Swaps in a minibinder against a bacterial regulator of RNA terminal phosphate cyclase domain-containing protein

Target, possibly a single domain of the protein: MKPIITFGFLGSTLDRAQGAERWSKWRPTVAMCQQEDLLISRLELLVEPKFAGLAKSVVADIAKVSPETQVVVHEFALKDPWDFQEVYERLYDFVRGYDFQAEKEDYLIHLTTGTHVAQICWFLLNEANFIPARLLQTSTSRSMTGFPHALRRSRSARWIS

Starting binder: RRRRIDDADASGDRNYAILTARQFLELMQADIDSSSGRSSRRRRRRLRRYLYFAIYQYFFIFD

Here is the predicted structure of the unmutated complex.
Amino acid sequence: MKPIITFGFLGSTLDRAQGAERWSKWRPTVAMCQQEDLLISRLELLVEPKFAGLAKSVVADIAKVSPETQVVVHEFALKDPWDFQEVYERLYDFVRGYDFQAEKEDYLIHLTTGTHVAQICWFLLNEANFIPARLLQTSTSRSMTGFPHALRRSRSARWIS
Amino acid sequence: RRRRIDDADASGDRNYAILTARQFLELMQADIDSSSGRSSRRRRRRLRRYLYFAIYQYFFIFD
Repeated sequence: MKPIITFGFLGSTLDRAQGAERWSKWRPTVAMCQQEDLLISRLELLVEPKFAGLAKSVVADIAKVSPETQVVVHEFALKDPWDFQEVYERLYDFVRGYDFQAEKEDYLIHLTTGTHVAQICWFLLNEANFIPARLLQTSTSRSMTGFPHALRRSRSARWIS
Repeated sequence: RRRRIDDADASGDRNYAILTARQFLELMQADIDSSSGRSSRRRRRRLRRYLYFAIYQYFFIFD
């Protein structure tokens, strides 16, 4: 079984929480590392500089729930996260410089914490074969609130939780 | 089997899904179409253009 390496943006809103109450809030990046049947060996976490403090808190919390997961924080500066050209160029530069070892590692792209722009950019890079990954979407443990109603109603076996 | 990530229907209680390209495109289109508001409308229009480009790439490059 090849180790699983996951790429994803830190969710500046979704992963945000303080104090003890943070453990009762769904934080997708942390919750992703709590899935017993999805052991992530390494998380390549893209972080805008102004959220470096949140990143430290999230990394520490991941270490508590999954000490087997190595988290690598990548500073990812964006002037405008809704600018397709900028986001695509920055992501392209990141993946072009990344040493993919696809014979030794399996890759996932965690979409949930990205803007729609980031999600489309990830998809385009993946379809162009610049990143040899599969697309990962997460949701809360109790419901499909993290997924659109259309996905829940498709009856596809792939999204039943 | 901890490291299997193939299919959520095998366990029934998965908090995640591995999306096919078609599933991603369908989800994205539904999300964009369900948006509202004037500023959302302009943003929605731009997102639709890029989504249609992604759909074209998927159908005409992949196929």

None of these binders has been made or assayed, and every structure and outcome is a computed prediction.

Trial 1, p.Arg22Glu/p.Leu25Phe/p.Tyr50Ala, is predicted to boost binding. In the binder's first helix, position 22 makes no lasting contact either way, and Phe25 takes over leucine's packing on target Phe123. In the second helix, Ala50 still meets target Phe84 and Ile120. Binder Gln57 now reaches target Leu124, and binder Tyr58 reaches target Phe123 and Glu127. Losing the tyrosine's bulk may let this helix settle closer, though no swap is isolated. This design becomes the template.

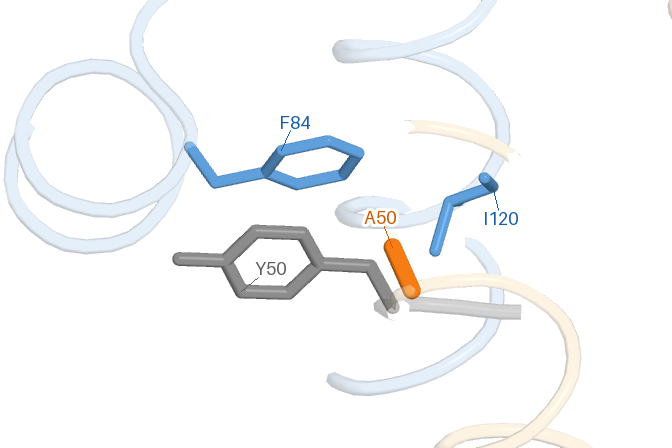
The p.Tyr50Ala swap beside target Phe84 and Ile120, with the old side chain gray, the new one orange and target residues blue. Each close-up shows one of several predicted models, with close polar atoms joined by dashes; the discussion ignores those that don't recur across predictions.

Trial 2, p.Tyr16Trp/p.Ala17Arg/p.Asp31Glu, scores level with the template and is set aside. On the binder's strand, Trp16 reproduces tyrosine's packing on target Gln35, Asp37, Leu38, Leu136 and Thr138, and its hydrogen bond to Asp37. Arg17 keeps the backbone pairing with target Gln137 and adds side-chain contact. Glu31, in the first helix, still hydrogen-bonds to target His116 but stops packing against it.

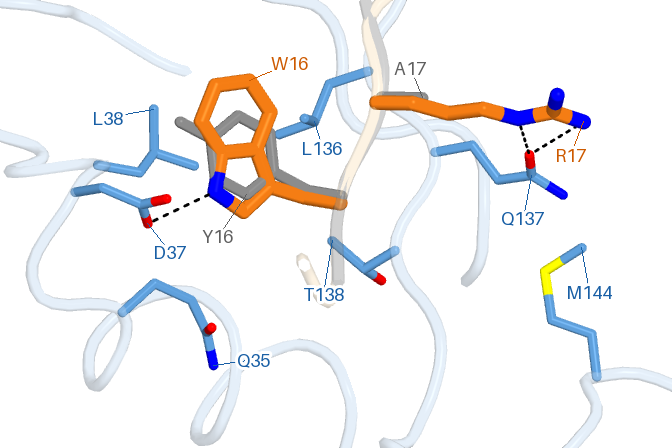
The p.Tyr16Trp/p.Ala17Arg swaps with target Gln35, Asp37, Leu38, Leu136, Gln137 and Thr138.

With p.Ala54Leu in trial 3, computed binding goes down sharply. Ala54, in the second helix, lies against target Phe123 and Leu124; leucine trades Phe123 for Ile120. Binder Ala50 loses target Ile120, and binder Phe53 and Gln57 lose Leu124. The larger side chain probably props the helix away from the surface. Alanine stays.

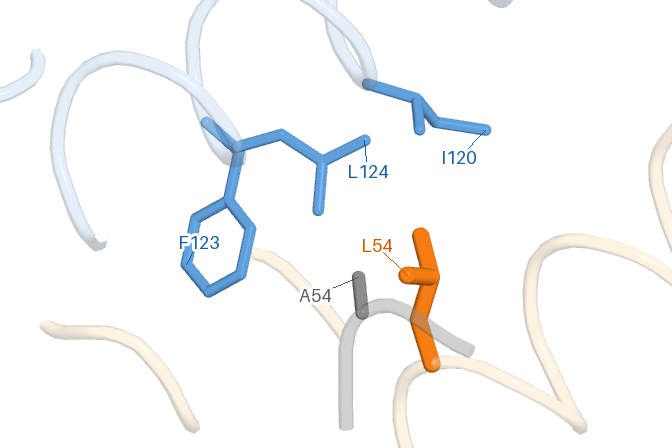
The p.Ala54Leu swap among target Ile120, Phe123 and Leu124.

Trial 4, p.Arg1Gln, leaves predicted binding about the same. The binder's terminal arginine only brushes target Glu36, Leu39, Ser66 and Glu68, and glutamine finds no steady partner. Those fleeting contacts seem to matter little, and the template stands.

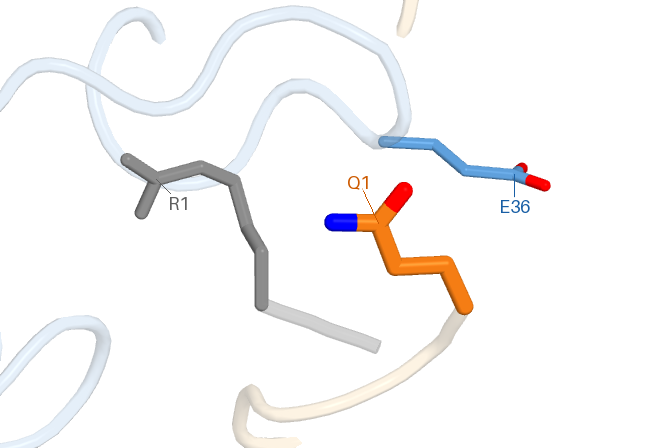
The p.Arg1Gln swap near target Glu36, with the old binder overlaid on the new pose.

For trial 5, p.Arg1His/p.Ala8Phe/p.Arg14Lys, expected affinity hardly moves. All lie in the binder's opening loop, where His1 and Phe8 make no lasting contact. Lys14 forms a salt bridge with target Asp37 that arginine lacked, but an exposed ion pair competes with water and may be worth little. None is kept.

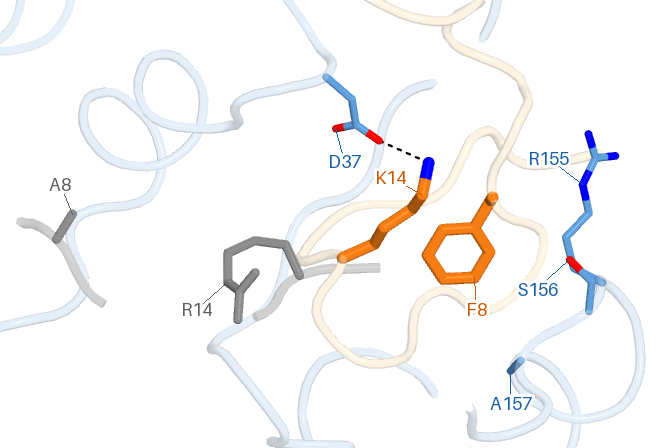
The p.Arg14Lys/p.Ala8Phe swaps with target Asp37, Arg155, Ser156 and Ala157, the old binder overlaid on the new pose.

Trial 6, p.Ala8Phe alone, scores on a par with the template. Neither residue at this loop position holds on to the target, so the ring apparently has nowhere useful to pack. It is not retained.

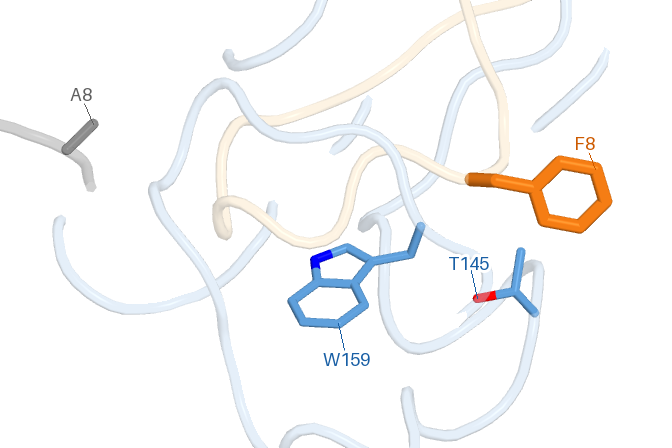
The p.Ala8Phe swap with target Thr145 and Trp159, the old binder overlaid on the new pose.

In trial 7, p.Arg14Lys/p.Leu19Val/p.Phe24Tyr, the modelled interface deteriorates severely. The binder can no longer be placed reliably, so its new contacts are unknown. In the template, strand residue Leu19 pairs backbones with target Leu135 and packs on Gln137 and Phe147, while first-helix Phe24 sits among target Leu111, Gln119, Ile120, Phe123 and Leu135. Lys14 was tolerated earlier, which casts suspicion on the other two swaps. All are dropped.

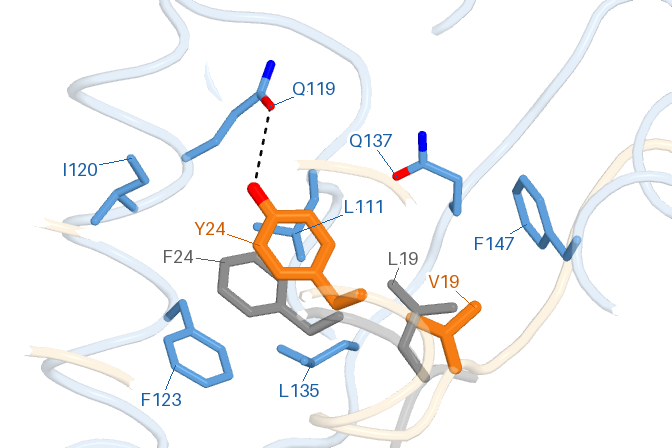
The p.Phe24Tyr/p.Leu19Val swaps with target Leu111, Gln119, Ile120, Phe123, Leu135, Gln137 and Phe147.

Trial 8, p.Ala8Met/p.Arg43His/p.Ala50Glu/p.Ala54Val, is expected to reduce affinity and is discarded. Loop residue Met8 grazes target Asp37. In the second helix, His43 keeps arginine's packing on target Trp82, Glu50 keeps Phe84 but loses Ile120, and Val54 holds Phe123 and Leu124. Binder Phe53 and Gln57 leave target Leu124, as they did with Leu54. Crowding at 54 or charge on a hydrophobic patch at 50 could be responsible.

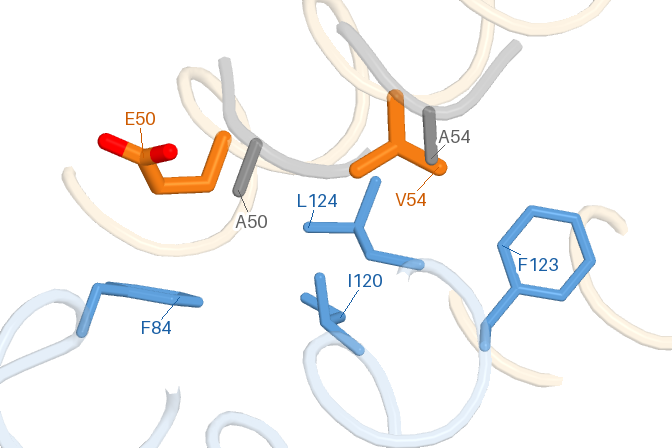
The p.Ala54Val/p.Ala50Glu swaps against target Phe84, Ile120, Phe123 and Leu124.

Trial 9, p.Phe24Tyr alone, is predicted to diminish binding drastically. Again no trustworthy pose emerges, so this swap would suffice to explain trial 7. The largely nonpolar pocket around binder Phe24 probably offers neither room nor a hydrogen-bond partner for the added hydroxyl. Phenylalanine stays.

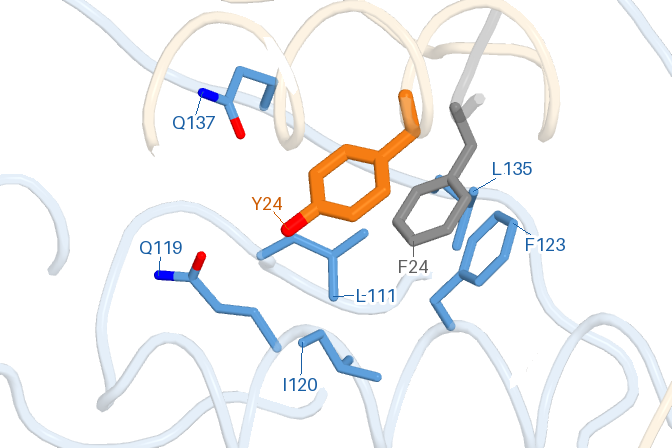
The p.Phe24Tyr swap among target Leu111, Gln119, Ile120, Phe123, Leu135 and Gln137.

With p.Ala17Arg/p.Met28Lys/p.Asp31Glu/p.Arg43Asp in trial 10, computed binding goes up. Arg17 keeps the strand pairing and packs on target Trp159. In the first helix, Met28 packed on target His116, Gln119 and Ile120; Lys28 gives up Ile120 but hydrogen-bonds to the other two. Glu31 packs on His116 without aspartate's hydrogen bond. Asp43 stays against target Trp82, while nearby binder Arg46 gains a salt bridge to target Asp80 and a hydrogen bond to the Trp82 backbone. Arg17 and Glu31 were part of a neutral set in trial 2, which points to positions 28 and 43 without proving either. All four enter the template.

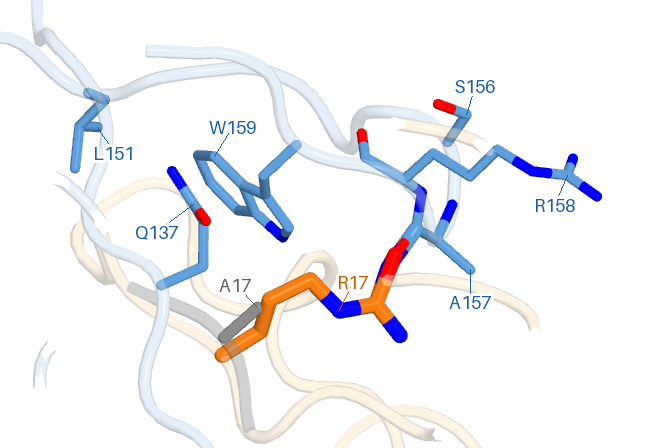
The p.Ala17Arg swap with target Gln137, Leu151, Ala157 and Trp159.

Trial 11, p.Ser39Ile, scores far below the template. Ser39, in the loop between the binder's helices, has no steady contact, and isoleucine merely grazes target His116. Binder Lys28 loses its hold on that histidine, while binder Leu47 gains target Trp82 and Val117. These changes hardly account for the drop; a branched hydrophobic residue may distort the loop. Serine remains.

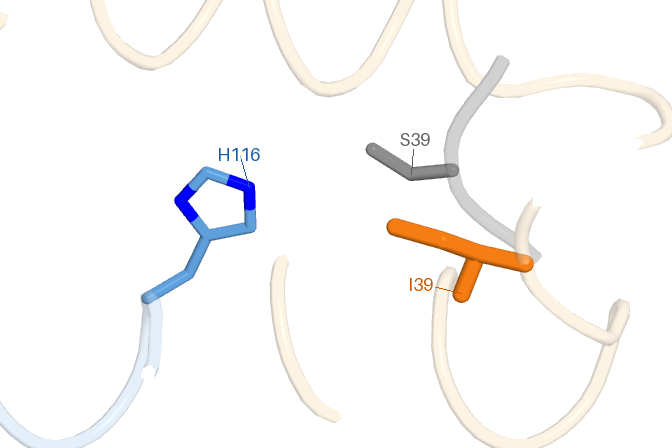
The p.Ser39Ile swap near target His116.

Trial 12, p.Glu26Trp, is expected to reduce affinity substantially. Glu26, in the first helix, only skims target Arg158, whereas tryptophan packs on target Phe147. Meanwhile binder Arg46 loses its bond to the target Trp82 backbone, Ala54 loses target Phe123, and Phe62 loses target Leu124. The new contact seems to pull the binder out of a better position, and the swap is rejected.

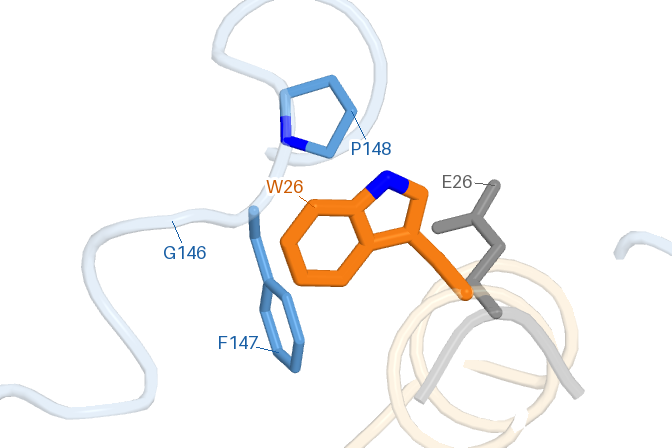
The p.Glu26Trp swap beside target Gly146, Phe147 and Pro148, the old binder overlaid on the new pose.

In trial 13, p.Tyr16Met/p.Leu19Met/p.Tyr58Phe, the modelled interface deteriorates greatly. On the strand, Met16 retains only target Gln35 and Leu38, losing Leu136, Thr138 and the hydrogen bond to Asp37, while Met19 matches leucine's contacts. Second-helix Phe58 keeps target Glu127 but loses Phe123. Removing the ring and donor at 16 is a plausible cause, though not an isolated one. The template is unchanged.

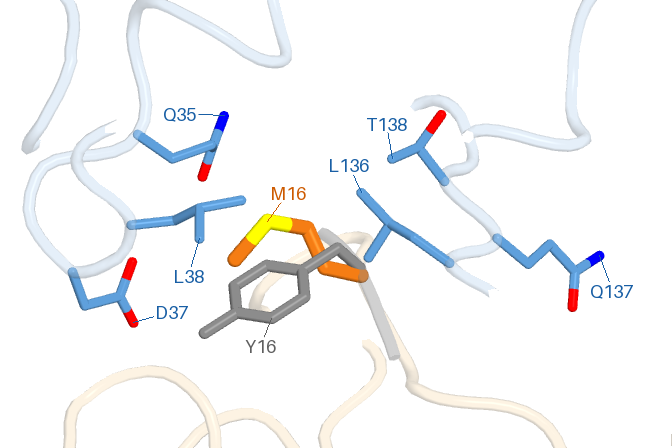
The p.Tyr16Met swap with target Gln35, Asp37, Leu38, Leu136 and Thr138.

Trial 14, p.Tyr16Trp alone, makes little difference to computed binding. Tryptophan covers the same target residues as tyrosine and also hydrogen-bonds to target Asp37. Either aromatic donor seems adequate at this strand position, and tyrosine stays.

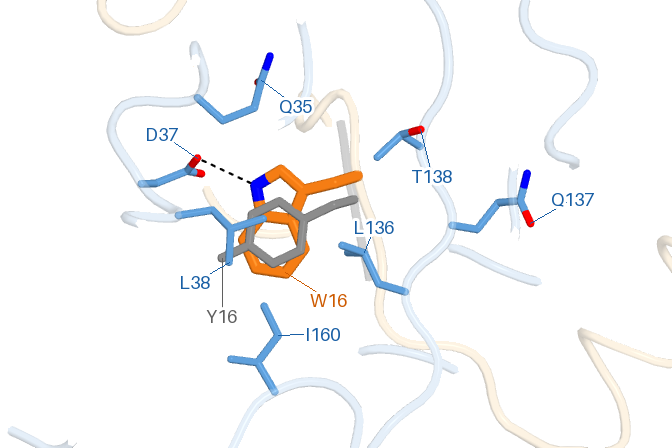
The p.Tyr16Trp swap with target Gln35, Asp37, Leu38, Leu136 and Thr138.

Trial 15, p.Leu47Ala, is expected to enhance affinity. Second-helix Leu47 packed on target His116; alanine only lightly touches target Trp82, His116, Val117 and Ile120. Binder Ile32 now packs on His116, and binder Lys28 leaves it to hydrogen-bond with target Gln137 and the Leu111 backbone. Trimming the leucine probably makes room for this rearrangement. The swap joins the template.

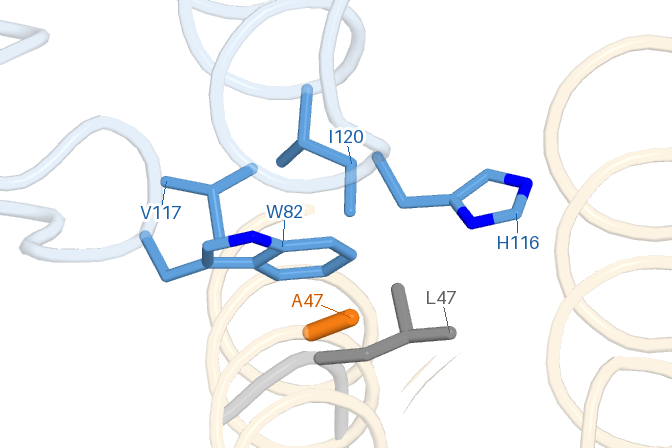
The p.Leu47Ala swap facing target Trp82, His116, Val117 and Ile120.

Trial 16, p.Ser11Asn/p.Asp13Asn/p.Tyr16Trp, scores about even with the template and is not adopted. Loop position 11 stays out of contact, and Asn13 gives up aspartate's faint contacts with target Arg142 and Arg153. Trp16 again stands in for tyrosine, though binder Arg14 stops packing on target Asp37.

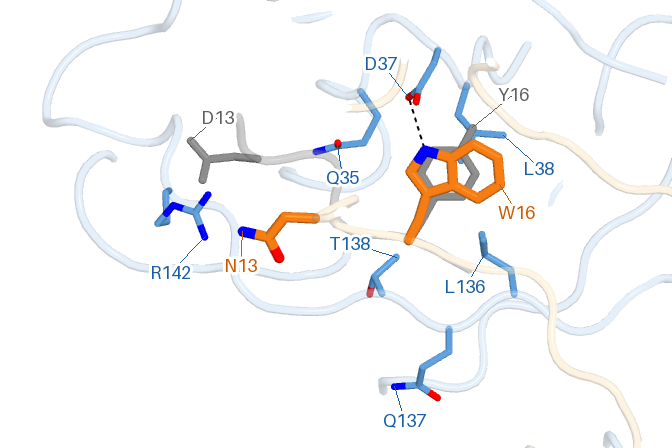
The p.Tyr16Trp/p.Asp13Asn swaps with target Gln35, Asp37, Leu38, Leu136, Thr138 and Arg142.

Trial 17, p.Asp13Val/p.Leu27Gln/p.Asp43Ser/p.Leu51Met, is predicted to diminish binding steeply. Val13 has no steady partner, and first-helix Gln27 replaces leucine's packing on target Gln137 with a hydrogen bond. In the second helix, Ser43 and Met51 keep target Trp82 and Ile120, respectively. Binder Lys28 abandons target Leu111 and Gln137 and returns to His116, whose hydrogen bond to binder Glu31 disappears. Gln27 may compete with the lysine for Gln137, but the swaps cannot be separated. None is carried forward.

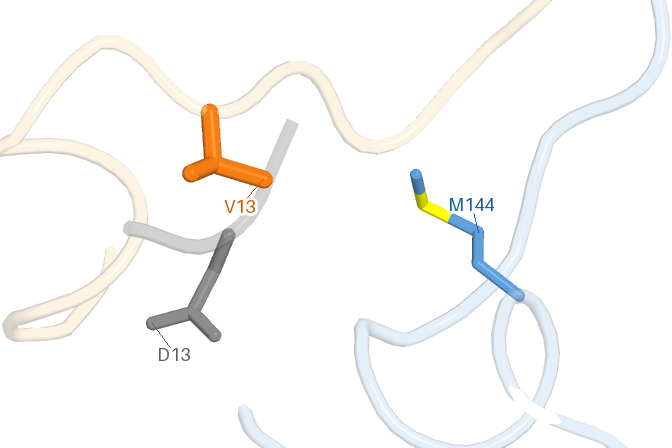
The p.Asp13Val swap near target Met144, the old binder overlaid on the new pose.

The best design is the template from trial 15, carrying p.Ala17Arg/p.Arg22Glu/p.Leu25Phe/p.Met28Lys/p.Asp31Glu/p.Arg43Asp/p.Leu47Ala/p.Tyr50Ala. It scores far above the starting binder, and its interface is modelled with confidence.

Final binder: RRRRIDDADASGDRNYRILTAEQFFELKQAEIDSSSGRSSRRDRRRARRALYFAIYQYFFIFD

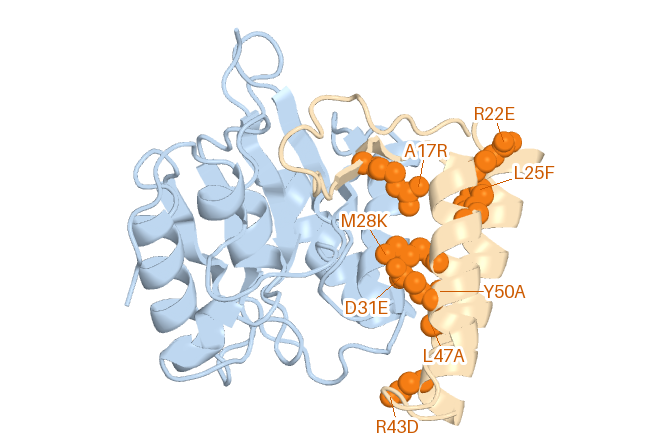
The whole final complex, with the target pale blue, the binder pale orange and side chains that differ from the start as orange spheres.

Against this target, the predictions favor a binder whose residues 15, 17 and 19 pair backbones with target Ser139, Gln137 and Leu135, with an aromatic hydrogen-bond donor, tyrosine or tryptophan, at 16 reaching target Asp37. The hydrophobic center is binder Phe24 against target Leu111, Ile120 and Phe123. The second helix does best with small side chains facing the target: alanine at 47 and 54 and, less certainly, at 50. These appear to let binder Phe53, Gln57 and Phe62 reach target Leu124.

Around that center, the best model has polar partners: binder Lys28 for target Gln119, Gln137 and the Leu111 backbone, Glu31 for target His116, and Arg46 for target Asp80, although none was tested alone. Swaps at binder positions 1 and 8 offer no predicted gain. The predictions argue against a hydroxyl on the ring at 24, extra bulk at 54, tryptophan at 26 and isoleucine at 39, and, more tentatively, against methionine at 16, glutamine at 27 and glutamate at 50.